# Minibinder changes against an alphaproteobacterial head-tail adaptor protein

Target, the head-tail adaptor protein from Alphaproteobacteria: MRSGSLRDRVVFEAESLTPDGGGGNMRAWVAAVTTRGQFIPERGRERLETGRLEAALGGVLRVRSSAATRAITPEHRVTINGDVFQIRSVSNPDRRNKMIEMSVERGVAT

Starting binder: PSPAEMVIMANQMMEPMYLPMQRRYYERRAQILAGLGPEERRRYEEENGDMGDAMDQAAAAYLRFRLRMLRLLRRIRAAQ

Folding the sequences together gives this model.
Amino acid sequence: MRSGSLRDRVVFEAESLTPDGGGGNMRAWVAAVTTRGQFIPERGRERLETGRLEAALGGVLRVRSSAATRAITPEHRVTINGDVFQIRSVSNPDRRNKMIEMSVERGVAT
Amino acid sequence: PSPAEMVIMANQMMEPMYLPMQRRYYERRAQILAGLGPEERRRYEEENGDMGDAMDQAAAAYLRFRLRMLRLLRRIRAAQ
Repeated sequence: MRSGSLRDRVVFEAESLTPDGGGGNMRAWVAAVTTRGQFIPERGRERLETGRLEAALGGVLRVRSSAATRAITPEHRVTINGDVFQIRSVSNPDRRNKMIEMSVERGVAT
Repeated sequence: PSPAEMVIMANQMMEPMYLPMQRRYYERRAQILAGLGPEERRRYEEENGDMGDAMDQAAAAYLRFRLRMLRLLRRIRAAQ
């Protein structure tokens, strides 16, 4: 129909290079690629087992394959509709595939 | 300046040249596509494919540049 299945706002970010002035680096991120995608939350095994009822712990993010999205690695991070996720893995089966799938996880890791 | 400072400066020179261009392109494209039906969208994508490919390649190049700079900075700091 329309591009309605790719409705989630996706921003891929690269780690800032700016020092924090205290002998370490700022944990800041700079937006590098903005696109649309489909976030498919995983069933929260940790939520069910721990009794947590908060936001999804992670899931699969699908974005259109392009030179830009093919350059994304687990060293980048992603915000999906404003929520920050770490990228665990990237599936990129071939150049003919229109989509790239990423396993993403909300966490405290930097 | 130290080697680490030179890496940071190189990135700071490149970042403002790239990021506003990418943001402007994406926002305009999203606005145009939001008003189009499937046939009109396909025509738009056909007519604007070269520009879209160029912008995607520029984003990829910028992402690779940033990752290279981050990795280099980490190596410099690890060598103390």

All structures and effects described here are computed rather than measured, with each outcome drawn from a comparison of predicted interfaces.

## Step 1: R66M

On the matter of R66M, predicted binding suffers badly. In the starting design, R66 on the binder's second helix hydrogen bonds to the backbone of target E15. Methionine's side chain cannot donate such a bond, which may be why the variant has no reliable placement on the target.

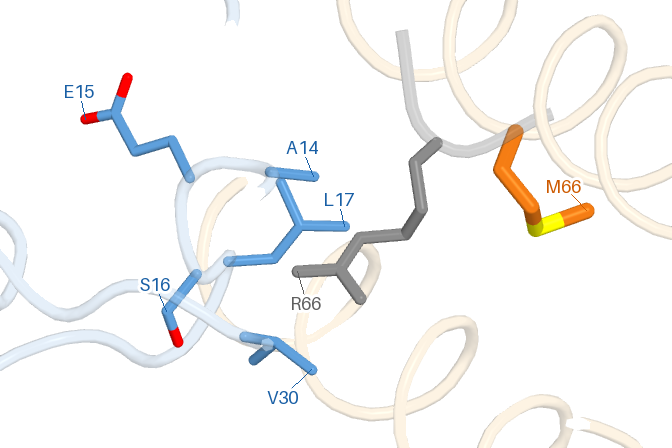
R66M overlaid on the earlier pose near target E15, S16 and L17, with the old side chain gray, the new one orange and target residues blue. Throughout, dashed lines are the polar contacts of just the one model drawn; the description keeps to bonds found in a majority of the models.

## Step 2: E15Q

When E15Q is introduced, the modelled complex is weaker, and its arrangement becomes uncertain. The binder's own E15, on the first helix, only grazes target V30. Glutamine keeps the shape and removes the charge, but so faint a contact does not explain the loss.

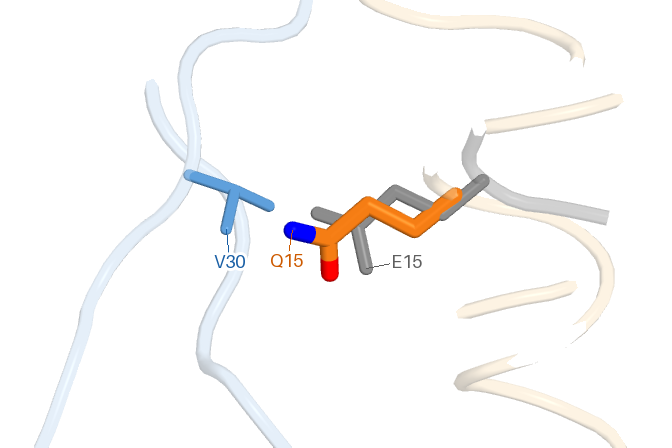
Binder change E15Q beside target V30.

## Step 3: D56N + M69S

As far as predicted binding goes, D56N + M69S is detrimental, and no dependable pose emerges. Both positions are on the second helix. D56 lies against target S66, A67 and A68, with a backbone-to-backbone hydrogen bond to A68, while M69 just brushes target L17. D56 has more contact to lose, but either change could be responsible.

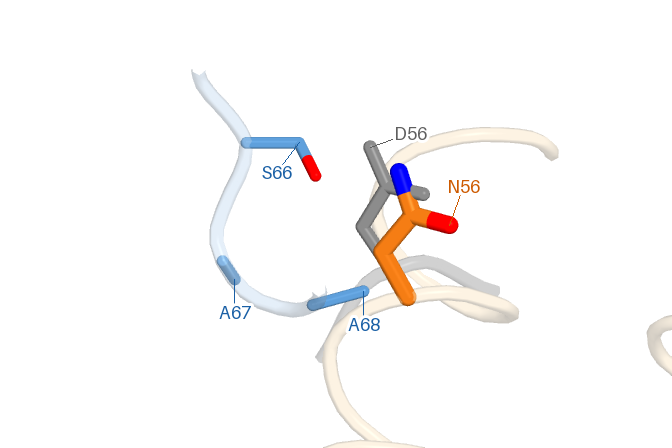
D56N overlaid on the earlier pose near target S66, A67 and A68.

## Step 4: Y26E

Bottom line on Y26E: improved predicted binding. Y26, on the first helix, rests against target T34, which the smaller glutamate hardly reaches. New hydrogen bonds appear elsewhere, from binder Y18 to the backbone of target A32, binder D50 to target T35, and binder D56 to target S66, although D56 loses its backbone bond to A68.

Removing the bulky ring may let the binder settle differently against this target strand. Y26E is carried forward.

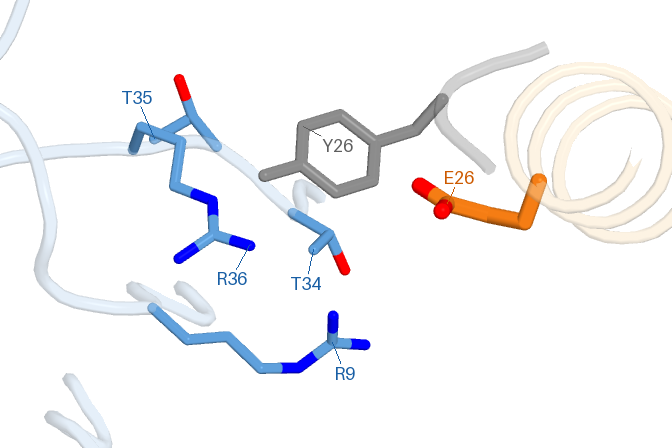
Y26E near target R9, T34, T35 and R36.

## Step 5: Q22K

Introducing Q22K leaves predicted affinity about unchanged. Q22, on the first helix, hydrogen bonds to the backbone of target A32. Lysine instead lies along target A32 and V33, and binder D50 loses its bond to target T35. The packing of lysine's long carbon chain may offset the lost bonds. Q22 stays.

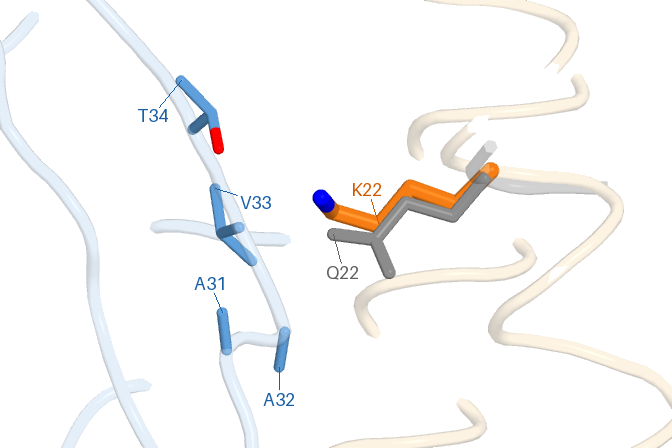
Q22K beside target A31, A32, V33 and T34.

## Step 6: R42M

The binder bearing R42M is predicted to perform like the best design so far. Neither arginine nor methionine at this second-helix position keeps up a contact with the target, so the charge here seems to matter little. The change is not kept.

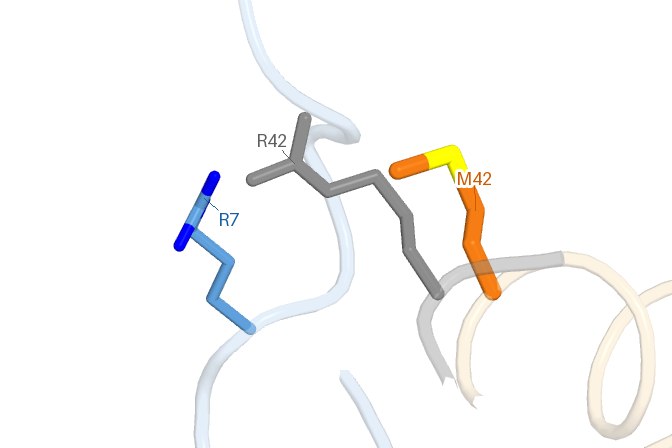
R42M with target R7.

## Step 7: R71V

On the matter of R71V, computed binding suffers heavily, and the model cannot place the binder with confidence. R71, on the second helix, forms a salt bridge with target E75. Valine has neither the reach nor the charge to replace it, and its branched side chain is also less suited to a helix. The lost bridge is the likeliest cause, and R71 stays.

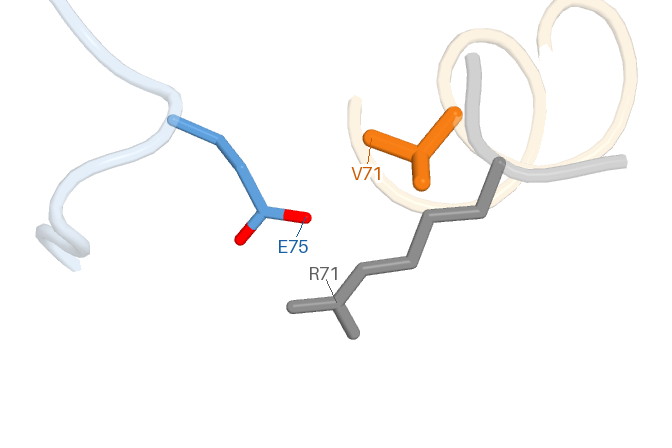
R71V overlaid on the earlier pose beside target E75.

## Step 8: R77A

When R77A is introduced, the predicted complex is essentially no different. R77, near the end of the second helix, hydrogen bonds to target N25, whereas alanine makes no lasting contact. The bond from binder D50 to target T35 and the packing of binder R66 on target V30 also disappear. These contacts seem dispensable, but the change brings no gain and is dropped.

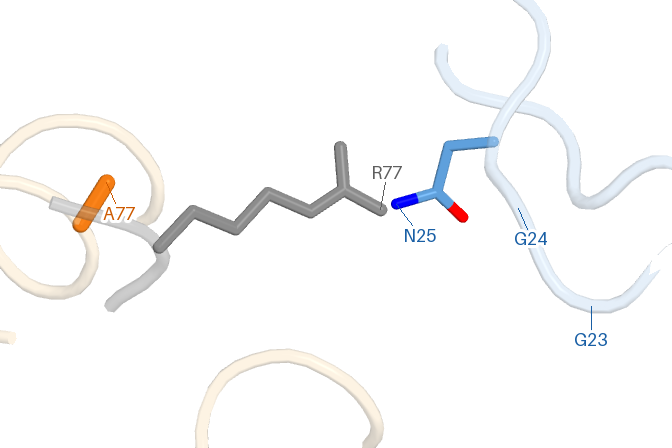
R77A near target G23, G24 and N25.

## Step 9: R66N

As far as modelled binding goes, R66N is beneficial. Asparagine gives up arginine's packing on target A14 and V30 but keeps the hydrogen bond to the backbone of target E15. Binder E15 and E26 gain hydrogen bonds to target S16 and T34, respectively, and binder Y18 now packs on target A32. Binder L63 loses contact with target V33.

Together with R66M, this suggests that position 66 needs a hydrogen bond donor more than bulk or charge. R66N joins Y26E in the best design so far.

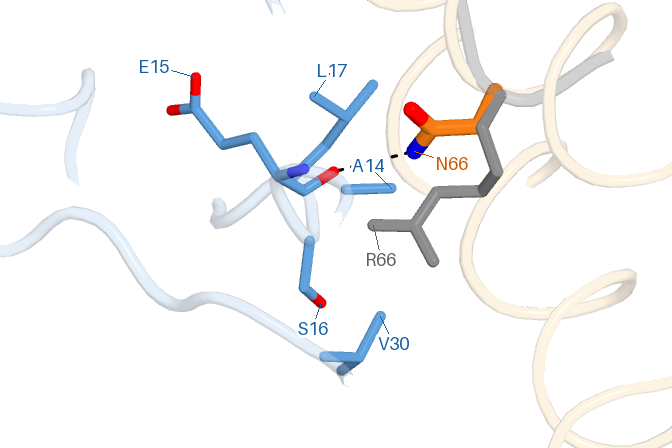
R66N near target A14, E15, S16, L17 and V30.

## Step 10: Q22K

Bottom line on Q22K in the Y26E + R66N background: much poorer predicted binding. Here Q22 sits against target A32 and hydrogen bonds to target T34, while the lysine variant finds no convincing pose. Since the same change was tolerated in step 5, the fit obtained with N66 may be less accommodating. Q22 stays.

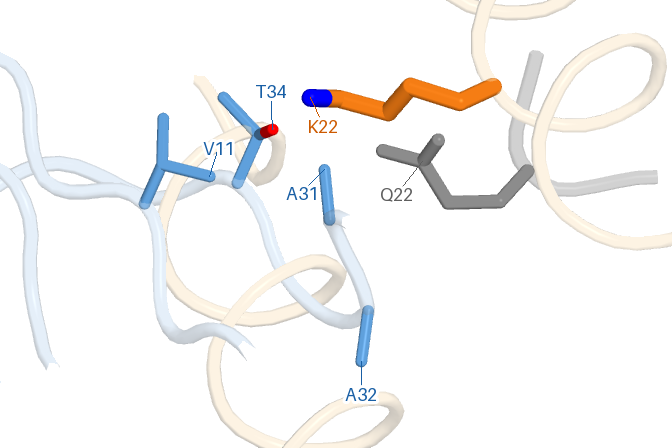
Q22K overlaid on the earlier pose near target V11, A31, A32 and T34.

## Step 11: Q22K + L70R

Introducing Q22K + L70R leaves computed affinity about where it was. K22 keeps glutamine's packing on target A32 and its bond to T34, and adds contact with V33. On the second helix, L70 packs against target L17 and E75. Arginine retains the L17 contact, forms salt bridges with target E15 and E75, and bonds to the E75 backbone, though it approaches the like-charged target R27.

Binder E26 stops packing on target T34, and binder D50 loses its links to target T35 and R64. Compared with step 10, L70R offsets the cost of Q22K, but the pair is not kept.

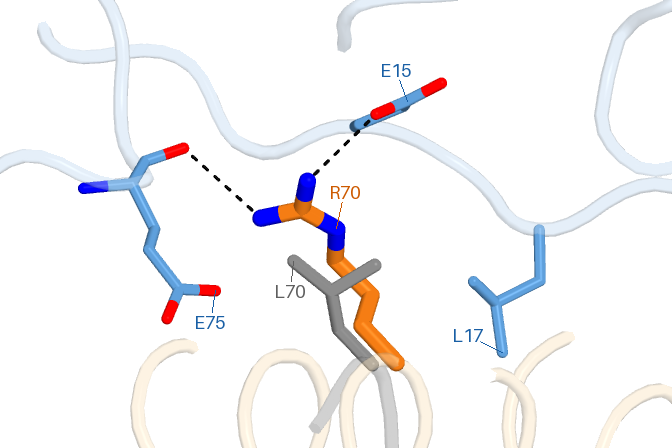
L70R beside target E15, L17 and E75.

## Step 12: Y18M

The binder bearing Y18M is predicted to fall far short of the best design so far. Y18, on the first helix, packs on target A32 and hydrogen bonds to its backbone. Methionine holds no stable contact, and binder Y62 also leaves A32, while binder D50 loses its bond to target T35. Tyrosine's rigid ring and hydroxyl probably suit this strand by offering both packing and a polar partner. Y18 stays.

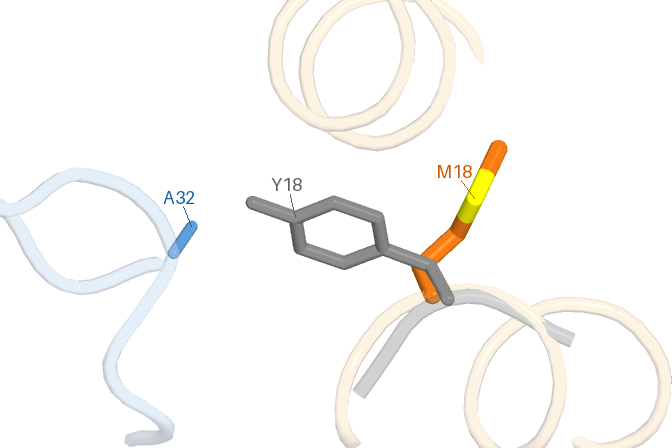
Y18M beside target A32.

## Step 13: P16R + L70R

On the matter of P16R + L70R, predicted binding improves. R70 again adds salt bridges to target E15 and E75 and a bond to the E75 backbone, keeping leucine's contact with L17 despite nearby R27. Position 16 has no persistent target contact before or after, though replacing proline could make the first helix more regular.

Binder E15 gains packing on target S16, while binder E26 and D50 let go of target T34 and T35. Neither change is tested alone on this background, so the gain belongs to the pair. Both are carried forward.

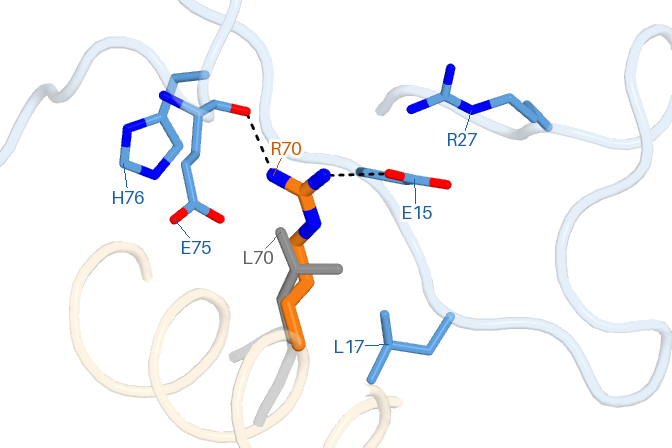
L70R near target E15, L17, R27, E75 and H76.

## Step 14: Q22K

When Q22K is introduced into this updated design, the modelled complex is far weaker and has no trustworthy pose. Q22 now only skims target A32 and T34, so its contacts do not account for the drop. R70 is present, as in step 11, which shows that it does not always compensate for K22. Q22 stays.

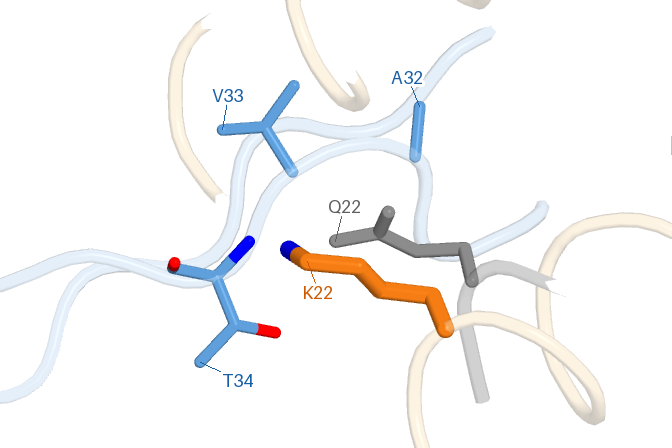
Q22K overlaid on the earlier pose near target A32, V33 and T34.

## Step 15: Q57E

As far as predicted binding goes, Q57E is neutral. Glutamine and glutamate at this second-helix position both make only glancing contact with target A67, which offers the new charge no partner. The change is not kept.

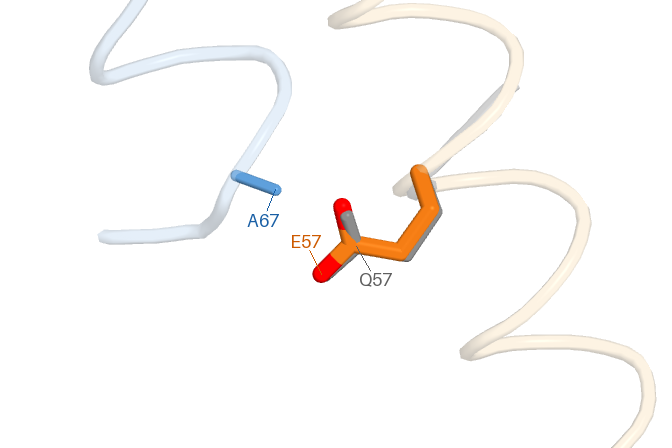
Q57E beside target A67.

## Step 16: R70Q

Bottom line on R70Q: predicted binding is about the same. Glutamine keeps the packing on target L17 but loses arginine's links to target E15 and E75, and binder L63 slips off target A32. The repulsion from target R27 also goes, which may balance the losses. The salt bridges from position 70 thus appear optional, though R70 is retained.

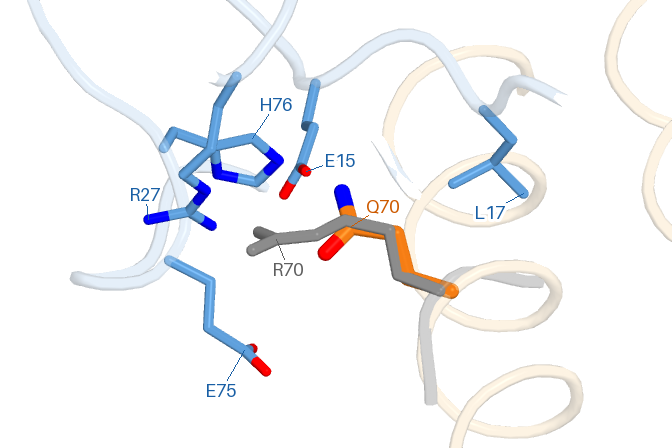
R70Q near target E15, L17, R27, E75 and H76.

## Step 17: Q57E + R68S

Introducing Q57E + R68S makes no real difference to expected affinity. E57 rests more fully on target A67 than glutamine does, while position 68, also on the second helix, has no steady contact as arginine or serine. Binder D56 and A59 gain packing on target A68, but D56 loses its contacts with target S66 and its bond to the A67 backbone. The exchange seems to even out, and neither change is kept.

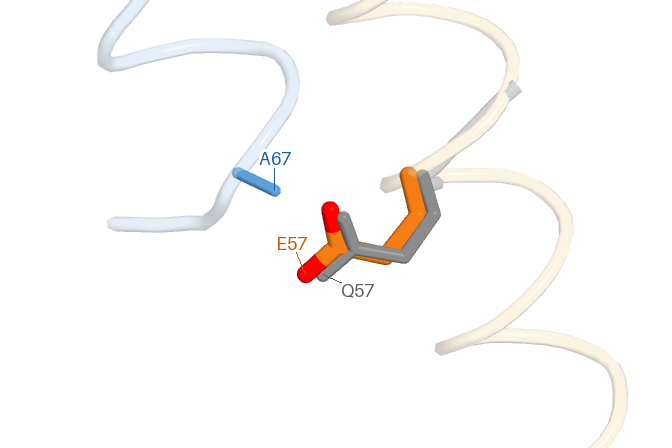
Q57E, from the variant that also carries R68S, beside target A67.

## Step 18: G52S + Q57E

The binder bearing G52S + Q57E is predicted to match the best design so far. Position 52, on the second helix, stays out of regular contact as glycine or serine, and position 57 still only grazes target A67. With the interface little altered, the pair is not adopted.

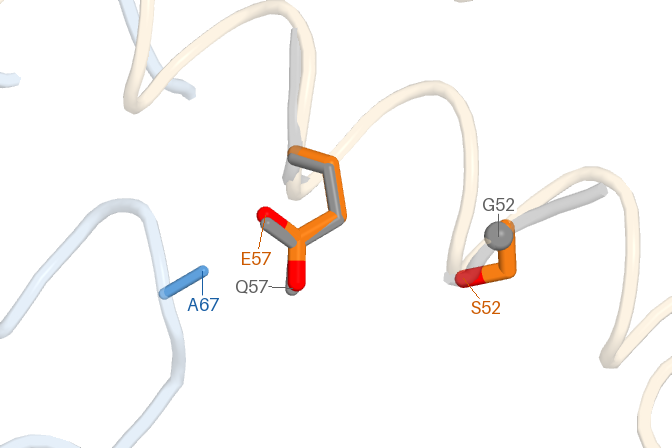
G52S and Q57E with target A67.

## Step 19: R68S

On the matter of R68S alone, computed binding is unaffected. Neither side chain engages the target consistently, in agreement with step 17. R68 stays.

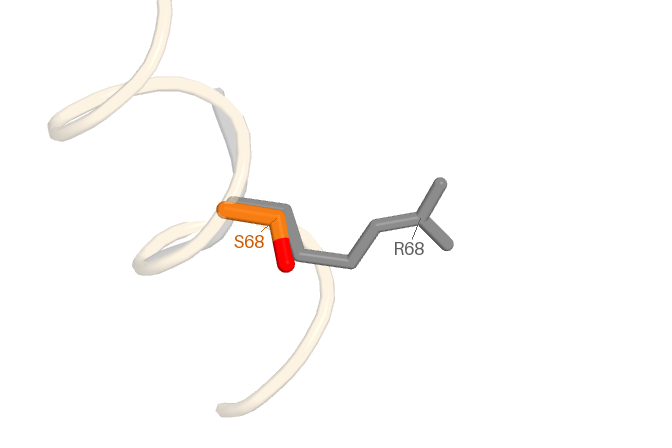
R68S, with no target residue close enough to be drawn.

## The final design

The best design overall comes from step 13 and carries P16R + Y26E + R66N + L70R. It is predicted to bind far better than the starting design, with a confidently modelled interface.

Final binder: PSPAEMVIMANQMMERMYLPMQRRYEERRAQILAGLGPEERRRYEEENGDMGDAMDQAAAAYLRFNLRMRRLLRRIRAAQ

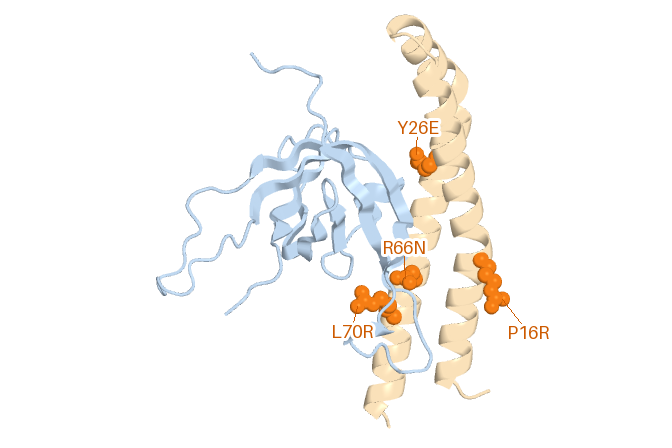
The whole final complex, with the target pale blue, the binder pale orange and side chains that differ from the start as orange spheres.

## What the predictions favor for this target

The predictions favor a largely nonpolar interface secured by a few polar contacts. Binder I8, N11 and L73 cover target L17, binder L19 covers target V30, and binder Y62 meets target A14 and A32. Binder L63 sits among target A32, A68, A71, I72 and H76. These contacts come from the model, and none of these binder positions was varied.

The clearest preferences are tyrosine at binder position 18 for target A32, a hydrogen bond donor at 66 for the backbone of target E15, and arginine at 71 for target E75. At 66, compact asparagine does better than arginine. Binder E15, which bonds to target S16, is worth keeping, as is D56 beside target S66 to A68, although D56 was only changed together with M69. Glutamate is preferred to tyrosine at 26. P16R + L70R helps as a pair, with glutamine then serving about as well at 70.

The changes to avoid are methionine at binder position 18 or 66, valine at 71, glutamine at 15, and D56N + M69S. Lysine at 22 is neutral at best and very costly in some backgrounds. Positions 42, 52, 57, 68 and 77 tolerate the changes tried, with no predicted gain.